# An antibody Fv against the ribonuclease P protein

The starting design was an antibody Fv set against the protein component of ribonuclease P from Pseudomonadota. All structures and binding effects here were predicted from modelled interfaces, and none was measured.

Target: MVISKKIYHSSYSSIFFDDDSPDLKLKIVVKKKDYSLAVQRNKIKRWIREIFNKNLLNNGYVVVVRSGFLETGFKNISSDFQTALDNFVKGR

Starting design: VH: QVQLVESGGGVVQPGRSLRLSCAASGFTSSKNDAHWVRQAPGKGLEWVALISYDGSNKYYADSVKGRFTISRDNSKNTVYLQVNTLRAEDTALYYCARTLYYVKDDEFWYDMYWGQGTLVTVSS VL: QSVLTQPPSVSAAPGQMVTISCSGSSSKIGNYIFSWYQHLPGTAPKLLIYDNDNRPSGIPDRFSGSKSGTSVTLGITGLQTGDEADYYCGTWGPKKDIRVFGGGTKLTVL

Backbone model:
Amino acid sequence: MVISKKIYHSSYSSIFFDDDSPDLKLKIVVKKKDYSLAVQRNKIKRWIREIFNKNLLNNGYVVVVRSGFLETGFKNISSDFQTALDNFVKGR
Amino acid sequence: QVQLVESGGGVVQPGRSLRLSCAASGFTSSKNDAHWVRQAPGKGLEWVALISYDGSNKYYADSVKGRFTISRDNSKNTVYLQVNTLRAEDTALYYCARTLYYVKDDEFWYDMYWGQGTLVTVSS
Amino acid sequence: QSVLTQPPSVSAAPGQMVTISCSGSSSKIGNYIFSWYQHLPGTAPKLLIYDNDNRPSGIPDRFSGSKSGTSVTLGITGLQTGDEADYYCGTWGPKKDIRVFGGGTKLTVL
């Protein structure tokens, strides 16, 4: 699945929109090499779903998580994601 | 397999123009961003320009802003760099690169493909 | 937008390990995403590391990248004579549309 519409790109995460499959559910990619514990990966997914649910967004988005995500903290991530998502939605 | 072929380089006088081309084959998707990167003799790599996969976003290094124009024709799988008002410092080997993001087996990947370069020589 | 600084050269014997550093002139380097490139004489550049520490398909695991705060490093183990090349760090600033390369490091395998 090739993803092309880049919404957000930082040291700890990226957000894409899949123009080819805009109706597919939100996809969250967290590598085991970055977060080996399932509880960590589940926590990350819970944080991302919370941010997207708050914005009434789900389908078509792909979120890639890198090391440093949890250390950045929910408050900072939520702010960064919100700015990027607002800009993308307005430009649609 | 993916192949990129640059063309359009040559020897030209200062102030003249060239149009560089980057033809691509072997891509399964046109959803690749394209870059021009140059290397002057005895120097390192310098990023020159970027065009998004759909052509909606174009970005330039300050050293070429206003003189160079990047464009693409996705029906021909080709990216162009129009290089105008050439200066001696524009002498370089010009590489084209294409980048893809994709998800496969729940893993995120980034591929980057490069051409062999096309030489531009600006000589008085 | 920060100028990226690399050592001009490094050397080591075959089979040994070498590291190549990359640093920005700004304390904001912690917000950047780094890539590493190999440029063998007479060939096109090749991506070795993307997103700080990921290898593209086909890059052997003796190449590694790391980023810890302001410390950005390419590691190469089991050095081979074919590793003799120029190595560049590159970055994506906070804006995804901006690219900068380091000045390059020449690796000599003695």
């Amino acid at each position: 699945m090739v993803i092309s519409k880049k919404i957000y790109h930082s040291s700890y995460s990226s957000i894409f929109f899949d123009d080819d499959s805009p109706d597919l559910k939100l996809k969250i990619v967290v590598k085991k090499k970055d977060y080996s514990l399932a509880v960590q990966r589940n926590k990350i997914k819970r944080w991302i779903r919370e941010i997207f649910n708050k914005n009434l967004l789900n389908n078509g988005y792909v979120v890639v998580v890198r090391s440093g995500f949890l250390e950045t903290g929910f408050k900072n991530i939520s702010s960064d994601f919100q700015t990027a998502l607002d800009n993308f939605v307005k430009g649609r | 397999q993916v192949q990129l072929v640059e063309s359009g380089g040559g020897v030209v006088q200062p102030g003249r123009s060239l149009r560089l081309s980057c033809a691509a084959s072997g891509f399964t998707s046109s959803k690749n961003d394209a870059h021009w990167v140059r290397q002057a003799p005895g120097k390192g790599l310098e990023w020159v320009a970027l065009i998004s996969y759909d052509g909606s976003n174009k970005y330039y290094a300050d050293s070429v802003k206003g003189r160079f124009t990047i464009s693409r024709d996705n029906s021909k799988n080709t990216v162009y760099l129009q290089v105008n008002t050439l200066r001696a410092e524009d002498t370089a080997l010009y590489y084209c690169a294409r980048t893809l993001y994709y998800v496969k087996d729940d893993e995120f990947w980034y591929d980057m493909y490069w051409g062999q370069g096309t030489l531009v020589t600006v000589s008085s | 937008q920060s100028v990226l600084t690399q050592p001009p050269s490094v050397s080591a014997a075959p089979g040994q390990m070498v590291t190549i550093s990359c640093s920005g002139s700004s304390s904001k380097i912690g917000n950047y995403i780094f890539s590493w490139y190999q440029h063998l004489p007479g060939t096109a550049p090749k991506l070795l590391i993307y997103d700080n520490d990921n290898r593209p398909s086909g890059i052997p695991d003796r190449f590694s990248g790391s980023k810890s705060g302001t410390s950005v490093t390419l590691g190469i183990t089991g050095l081979q004579t074919g590793d003799e090349a120029d190595y560049y760090c590159g970055t994506w600033g906070p804006k995804k549309d901006i690219r900068v390369f380091g000045g390059g490091t020449k690796l000599t395998v003695l």

Numbering is sequential along each chain. Binder residues are marked VH or VL, and unmarked residues are the target's.

CDR-H3 lay along the target's N-terminus, with VH Y101 and VH V103 pairing backbones with I3 and M1. VH F108 rested against I3, F16 and V64. Around this hydrophobic center, acidic side chains met basic ones, including VH D33 with K6 and VL D51 with R66.

## The polar rim and CDR-H3

Owing to VH Y53H and VL D51N, the complex was predicted to weaken sharply. The tyrosine had packed on S4 and hydrogen-bonded to D19, while the aspartate had paired with R66. The variant gave no reliable pose, and either the shorter ring or the lost charge could have been responsible.

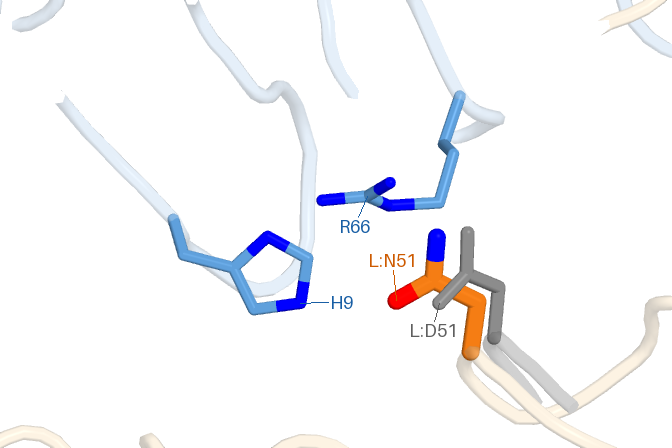
VL D51N laid onto the earlier pose near H9 and R66, with the old side chain gray, the new one orange and target residues blue. The close-ups each come from a single predicted structure, whose polar contacts are dashed; the discussion ignores those that don't recur across predictions.

Taken on its own, VH E107D appeared to favor binding in the model. The CDR-H3 glutamate had only grazed V29 and K31, whereas the shorter aspartate formed a salt bridge with K31, probably by placing its charge better. Other contacts shifted: VH V103 gained I3 and V62, VH Y101 hydrogen-bonded to R66, VH D106 lost its bridge to K27, and VH F108 left I3 and F16. This variant became the current lead.

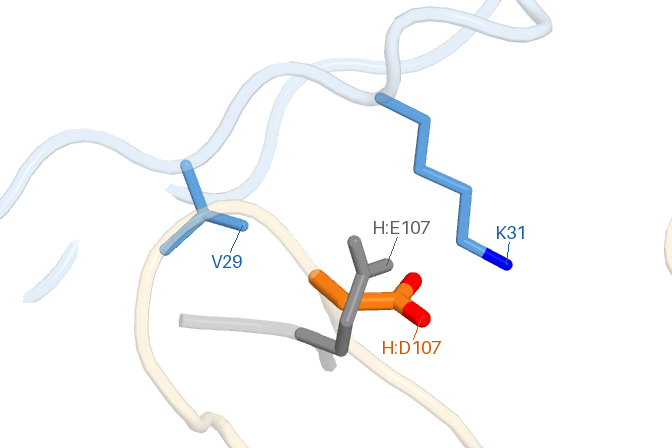
VH E107D beside target V29 and K31.

With VL N54E and VL P94F, predicted binding went down. In CDR-L2, hydrogen bonds to K31 and K33 became salt bridges, but the new charge sat near the acidic D34. The CDR-L3 phenylalanine reached I7, Y8 and H9, where proline had made no steady contact. That packing apparently did not compensate.

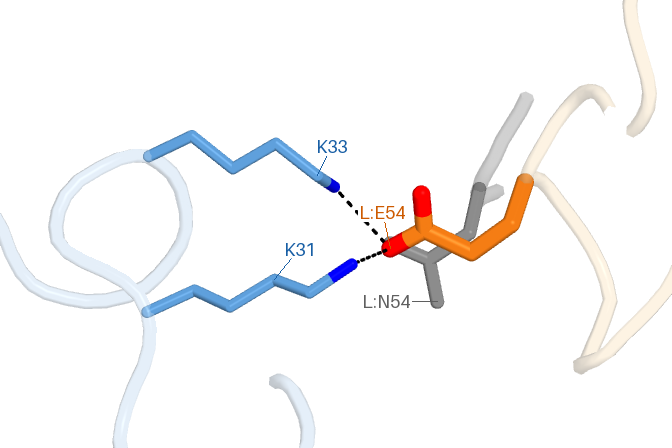
VL N54E beside target K31 and K33.

Introduced into the current lead, VH Y101G and VH F108V were a large setback for predicted binding. The tyrosine had covered I3 and F16, and the phenylalanine V29, K31 and V64. No dependable pose remained, plausibly because removing both rings hollowed out the center and glycine loosened the loop.

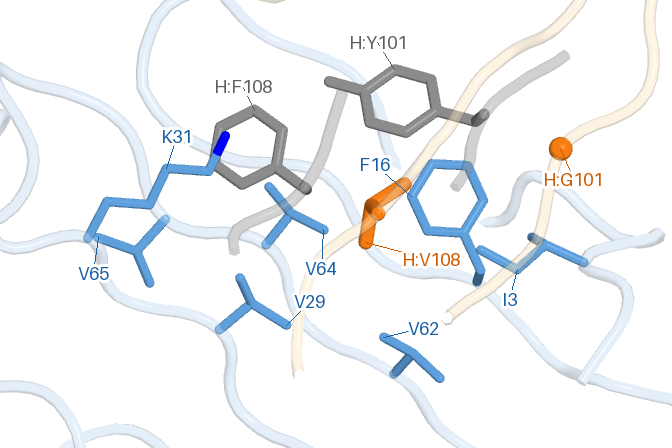
VH Y101G and VH F108V among target I3, F16, V29, K31 and V64.

## Around the target's N-terminal stretch

From what the model said, VH Y102N with VL I33L likely had no effect on binding. Asparagine gave up the tyrosine's packing on V2, while the CDR-L1 leucine kept H9 and S10 and added S11 and R66. The changes may have cancelled, or both may have been minor. The current lead stood.

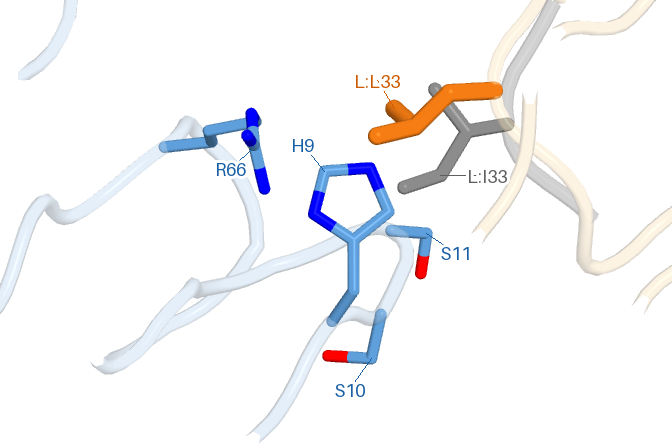
VL I33L beside target H9, S10, S11 and R66.

The variant with VH D54N and VL Y50K was built from the current lead and was predicted to be much the weaker binder. The CDR-H2 aspartate had only brushed K5, and the framework tyrosine K31, so the old contacts explained little, and no trustworthy pose emerged. Both swaps made the binder more positive near target lysines, which may have caused repulsion.

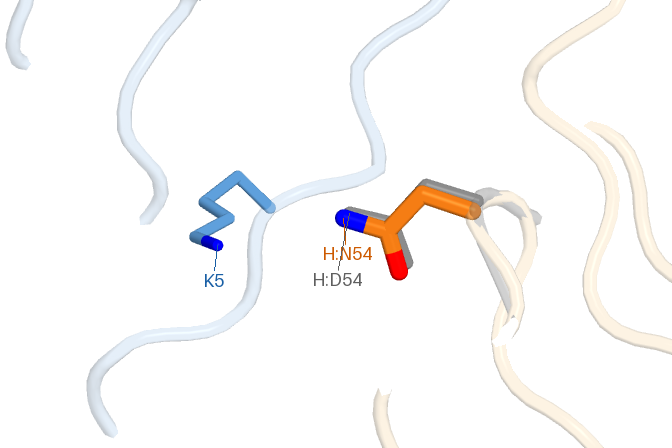
VH D54N laid onto the earlier pose near target K5.

Owing to VH D33S and VH Y101F, the modelled complex weakened greatly, leaving no convincing pose. Serine removed the CDR-H1 charge that had paired with K6, and phenylalanine lacked the hydroxyl for a hydrogen bond to R66. Their separate costs were unresolved.

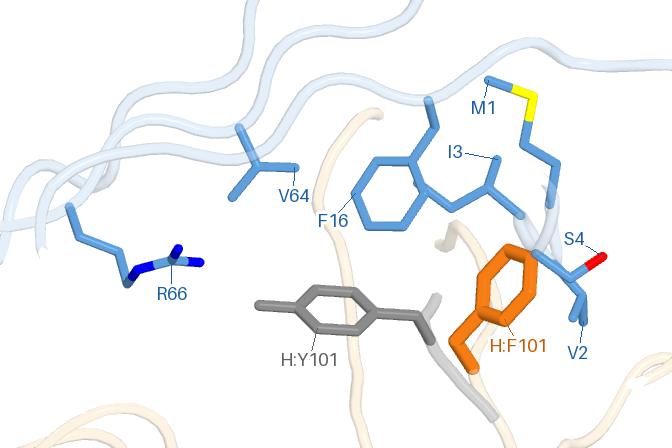
VH Y101F laid onto the earlier pose near target I3, F16 and R66.

## CDR-L2 and CDR-L3

Taken on its own, VL N54E appeared to disfavor binding in the model. It traded hydrogen bonds to K31 and K33 for a salt bridge with K31, again close to D34, and VL D53 lost its bridge to K33. A neutral amide seemed to suit this patch of mixed charges better than another acid.

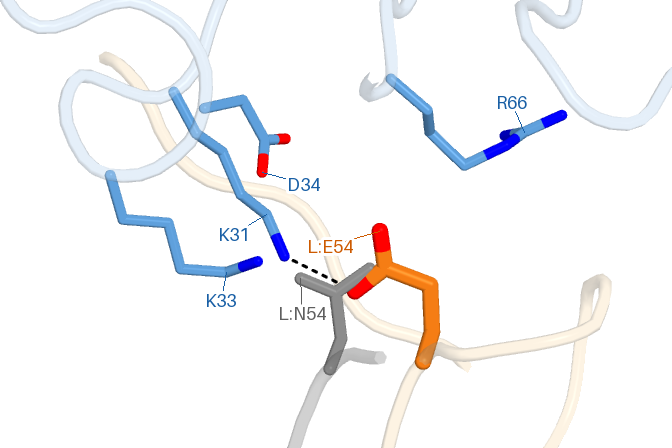
VL N54E among target K31, K33, D34 and R66.

With VL P94F alone, predicted binding stayed put, and the swap was not kept. The ring found new packing on Y8 and S10 without evident benefit, which pointed to glutamate as the liability in the earlier pair. The hydrogen bond from VH Y101 to R66 also disappeared, suggesting that it mattered little.

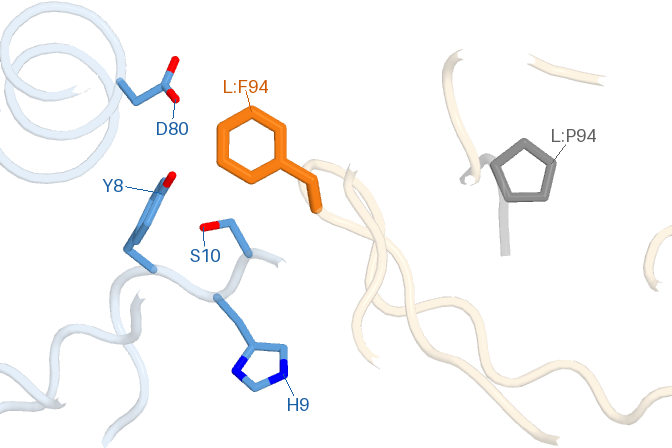
VL P94F near target Y8, H9 and S10, with the old binder laid onto the new pose.

## The CDR3 loops and CDR-H1

Introduced together, VH Y102N and VH F108Y were an improvement for predicted binding. The asparagine only skimmed M1 and V2. The new tyrosine kept the phenylalanine's packing on V29, K31 and V64 and its backbone hydrogen bond to K31. These contacts did not explain the gain, and neither swap was tested alone. Both entered the current lead.

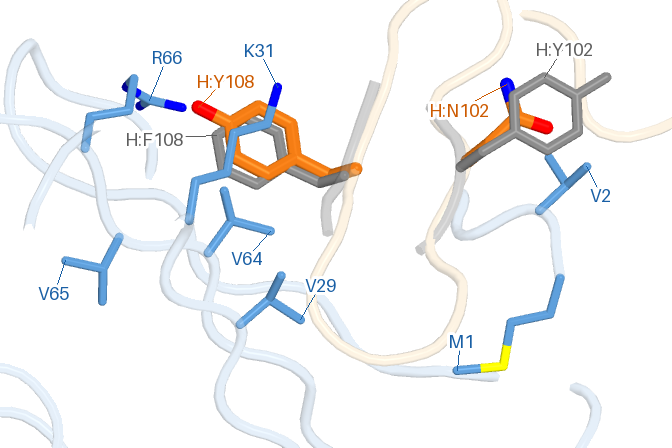
VH Y102N and VH F108Y with target M1, V2, V29, K31 and V64.

According to the model, VL W92E with VL P94F likely left binding unchanged. Tryptophan had packed on K6 and H9. Glutamate kept H9 and formed a salt bridge with K6, but VH D33 lost its own, so the lysine seemed merely to change partners. Phenylalanine touched S10, as proline by then did. Neither swap was kept.

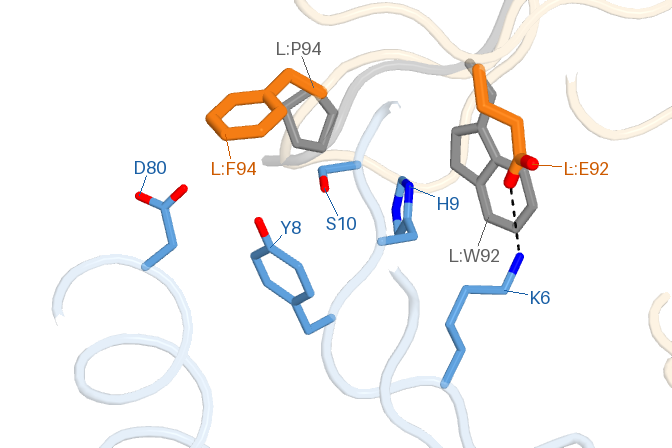
VL W92E and VL P94F near target K6, Y8, H9 and S10.

Built from the current lead, the variant with VH S29A and VH D107R was computed to be a far weaker binder. Alanine lost the serine's contact with V2, arginine lost the salt bridge to K31, and VH Y108 no longer packed on V29 and K31. Reversing a charge beside a lysine was a plausible cause, though it was not isolated.

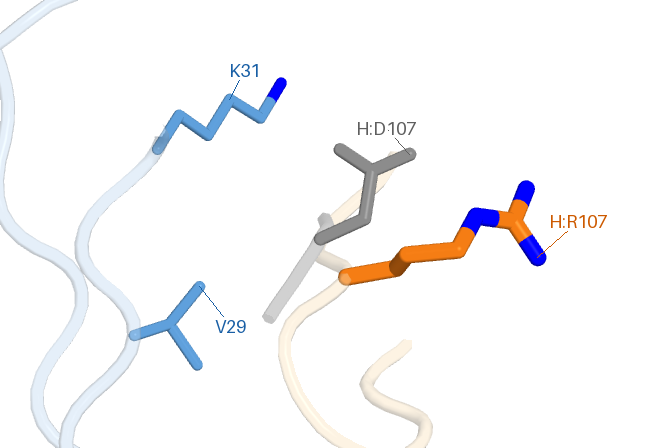
VH D107R near target V29 and K31.

Owing to VH S29V and VH K104R, the complex was predicted to strengthen. Valine packed on V2 as serine had, perhaps offering a better hydrophobic match. Arginine, like the lysine before it, made no steady contact, and elsewhere VL N54 gained packing on K31. Neither swap could take sole credit, and the pair joined the current lead.

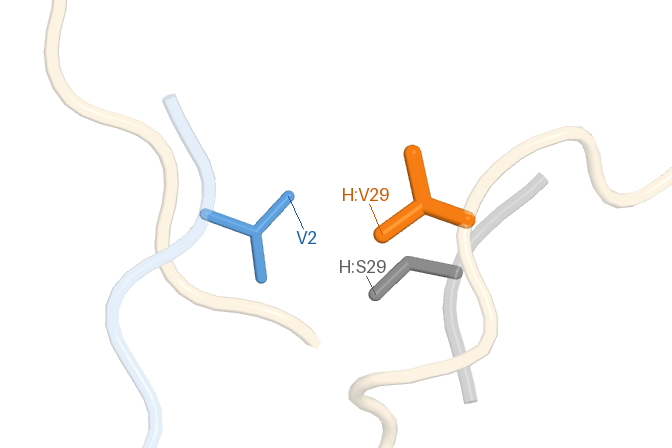
VH S29V beside target V2.

## The light-chain face and the flanks of CDR-H3

Taken on its own, VL N54D appeared to strongly disfavor modelled binding. Asparagine had packed on K31 and hydrogen-bonded to K33, and aspartate formed salt bridges with both. VH D54 gained a bridge to K5, but hydrogen bonds from VH D105 to K27 and VL K67 to S11 vanished. Both acids had now lost here despite pairing with lysine, possibly because a carboxylate is costly to strip of water and to hold beside VL D53.

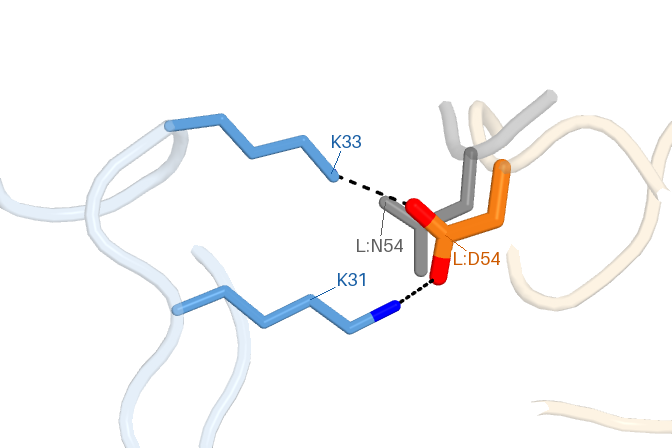
VL N54D beside target K31 and K33.

With VL I33P, predicted binding went down steeply. Proline kept the isoleucine's contacts with H9, S10 and R66 and added S11, while VL N54 lost its packing on K31. The contacts hardly accounted for so large a drop. Proline's constrained backbone may have strained CDR-L1.

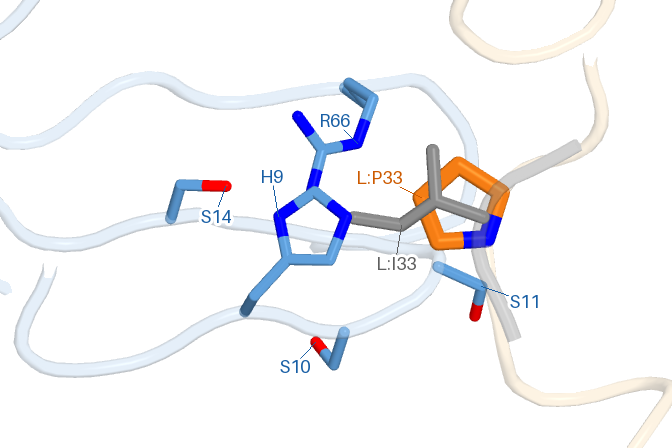
VL I33P beside target H9, S10, S11 and R66.

Introduced into the current lead, VH T99Q and VL W92E were a major setback for expected binding. Glutamate again replaced packing on K6 with a salt bridge, and neither residue at VH 99 steadily touched the target. VH Y101 and VH V103 gained packing, but VH K31 lost V2, VH Y108 lost V29 and VH D105 lost its bond to K27. Since VL W92E had been tolerated in another pair, the larger glutamine may have disturbed CDR-H3.

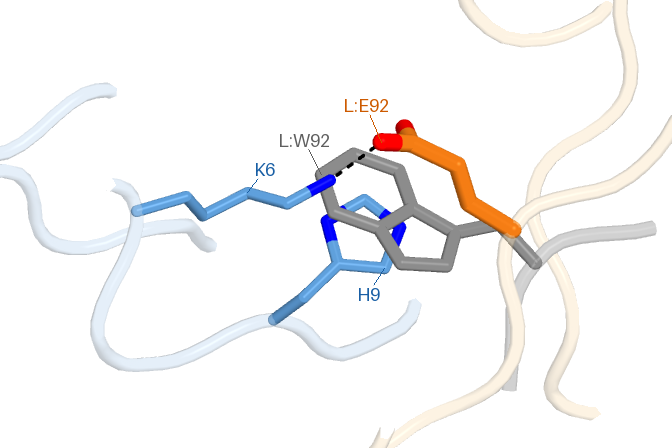
VL W92E beside target K6 and H9.

From what the model said, VH D106V likely diminished binding severely. The aspartate had made only glancing contact with V29, V30, K31 and K45, yet valine left no credible pose. The acid may have supported the loop's shape or attracted nearby lysines at a distance.

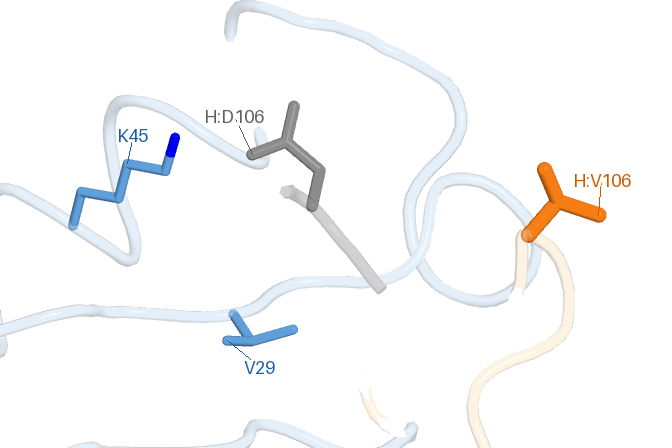
VH D106V laid onto the earlier pose near target V29 and K45.

## The interface as a whole

The best design carried S29V, Y102N, K104R, E107D and F108Y, all in VH. It had a confidently modelled interface and was predicted to bind far better than the start.

Final design: VH: QVQLVESGGGVVQPGRSLRLSCAASGFTVSKNDAHWVRQAPGKGLEWVALISYDGSNKYYADSVKGRFTISRDNSKNTVYLQVNTLRAEDTALYYCARTLYNVRDDDYWYDMYWGQGTLVTVSS VL: QSVLTQPPSVSAAPGQMVTISCSGSSSKIGNYIFSWYQHLPGTAPKLLIYDNDNRPSGIPDRFSGSKSGTSVTLGITGLQTGDEADYYCGTWGPKKDIRVFGGGTKLTVL

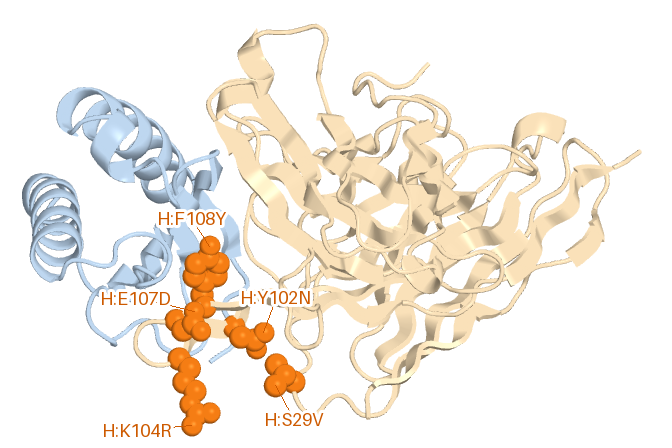
The whole final complex, with the target pale blue, the binder pale orange and the side chains that differ from the start as orange spheres.

The predictions favored a CDR-H3 that paired backbones with M1 and I3 through VH V103 and VH Y101. They preferred aromatic rings at VH 101, over I3 and F16, and at VH 108, over V29 and V64. Around that center, the best design placed aspartates at VH 107 for K31, VH 33 for K6 and VL 51 for R66, with valine at VH 29 against V2. Of these side chains, only VH D107 was supported by a single swap.

The predictions also favored keeping aspartate at VH 106, a neutral asparagine at VL 54 and a branched hydrophobic residue at VL 33. They went against acids at VL 54, proline at VL 33, stripping both central rings, and variants that added positive charge near target lysines. Extra salt bridges or packing were not enough to ensure better predicted binding.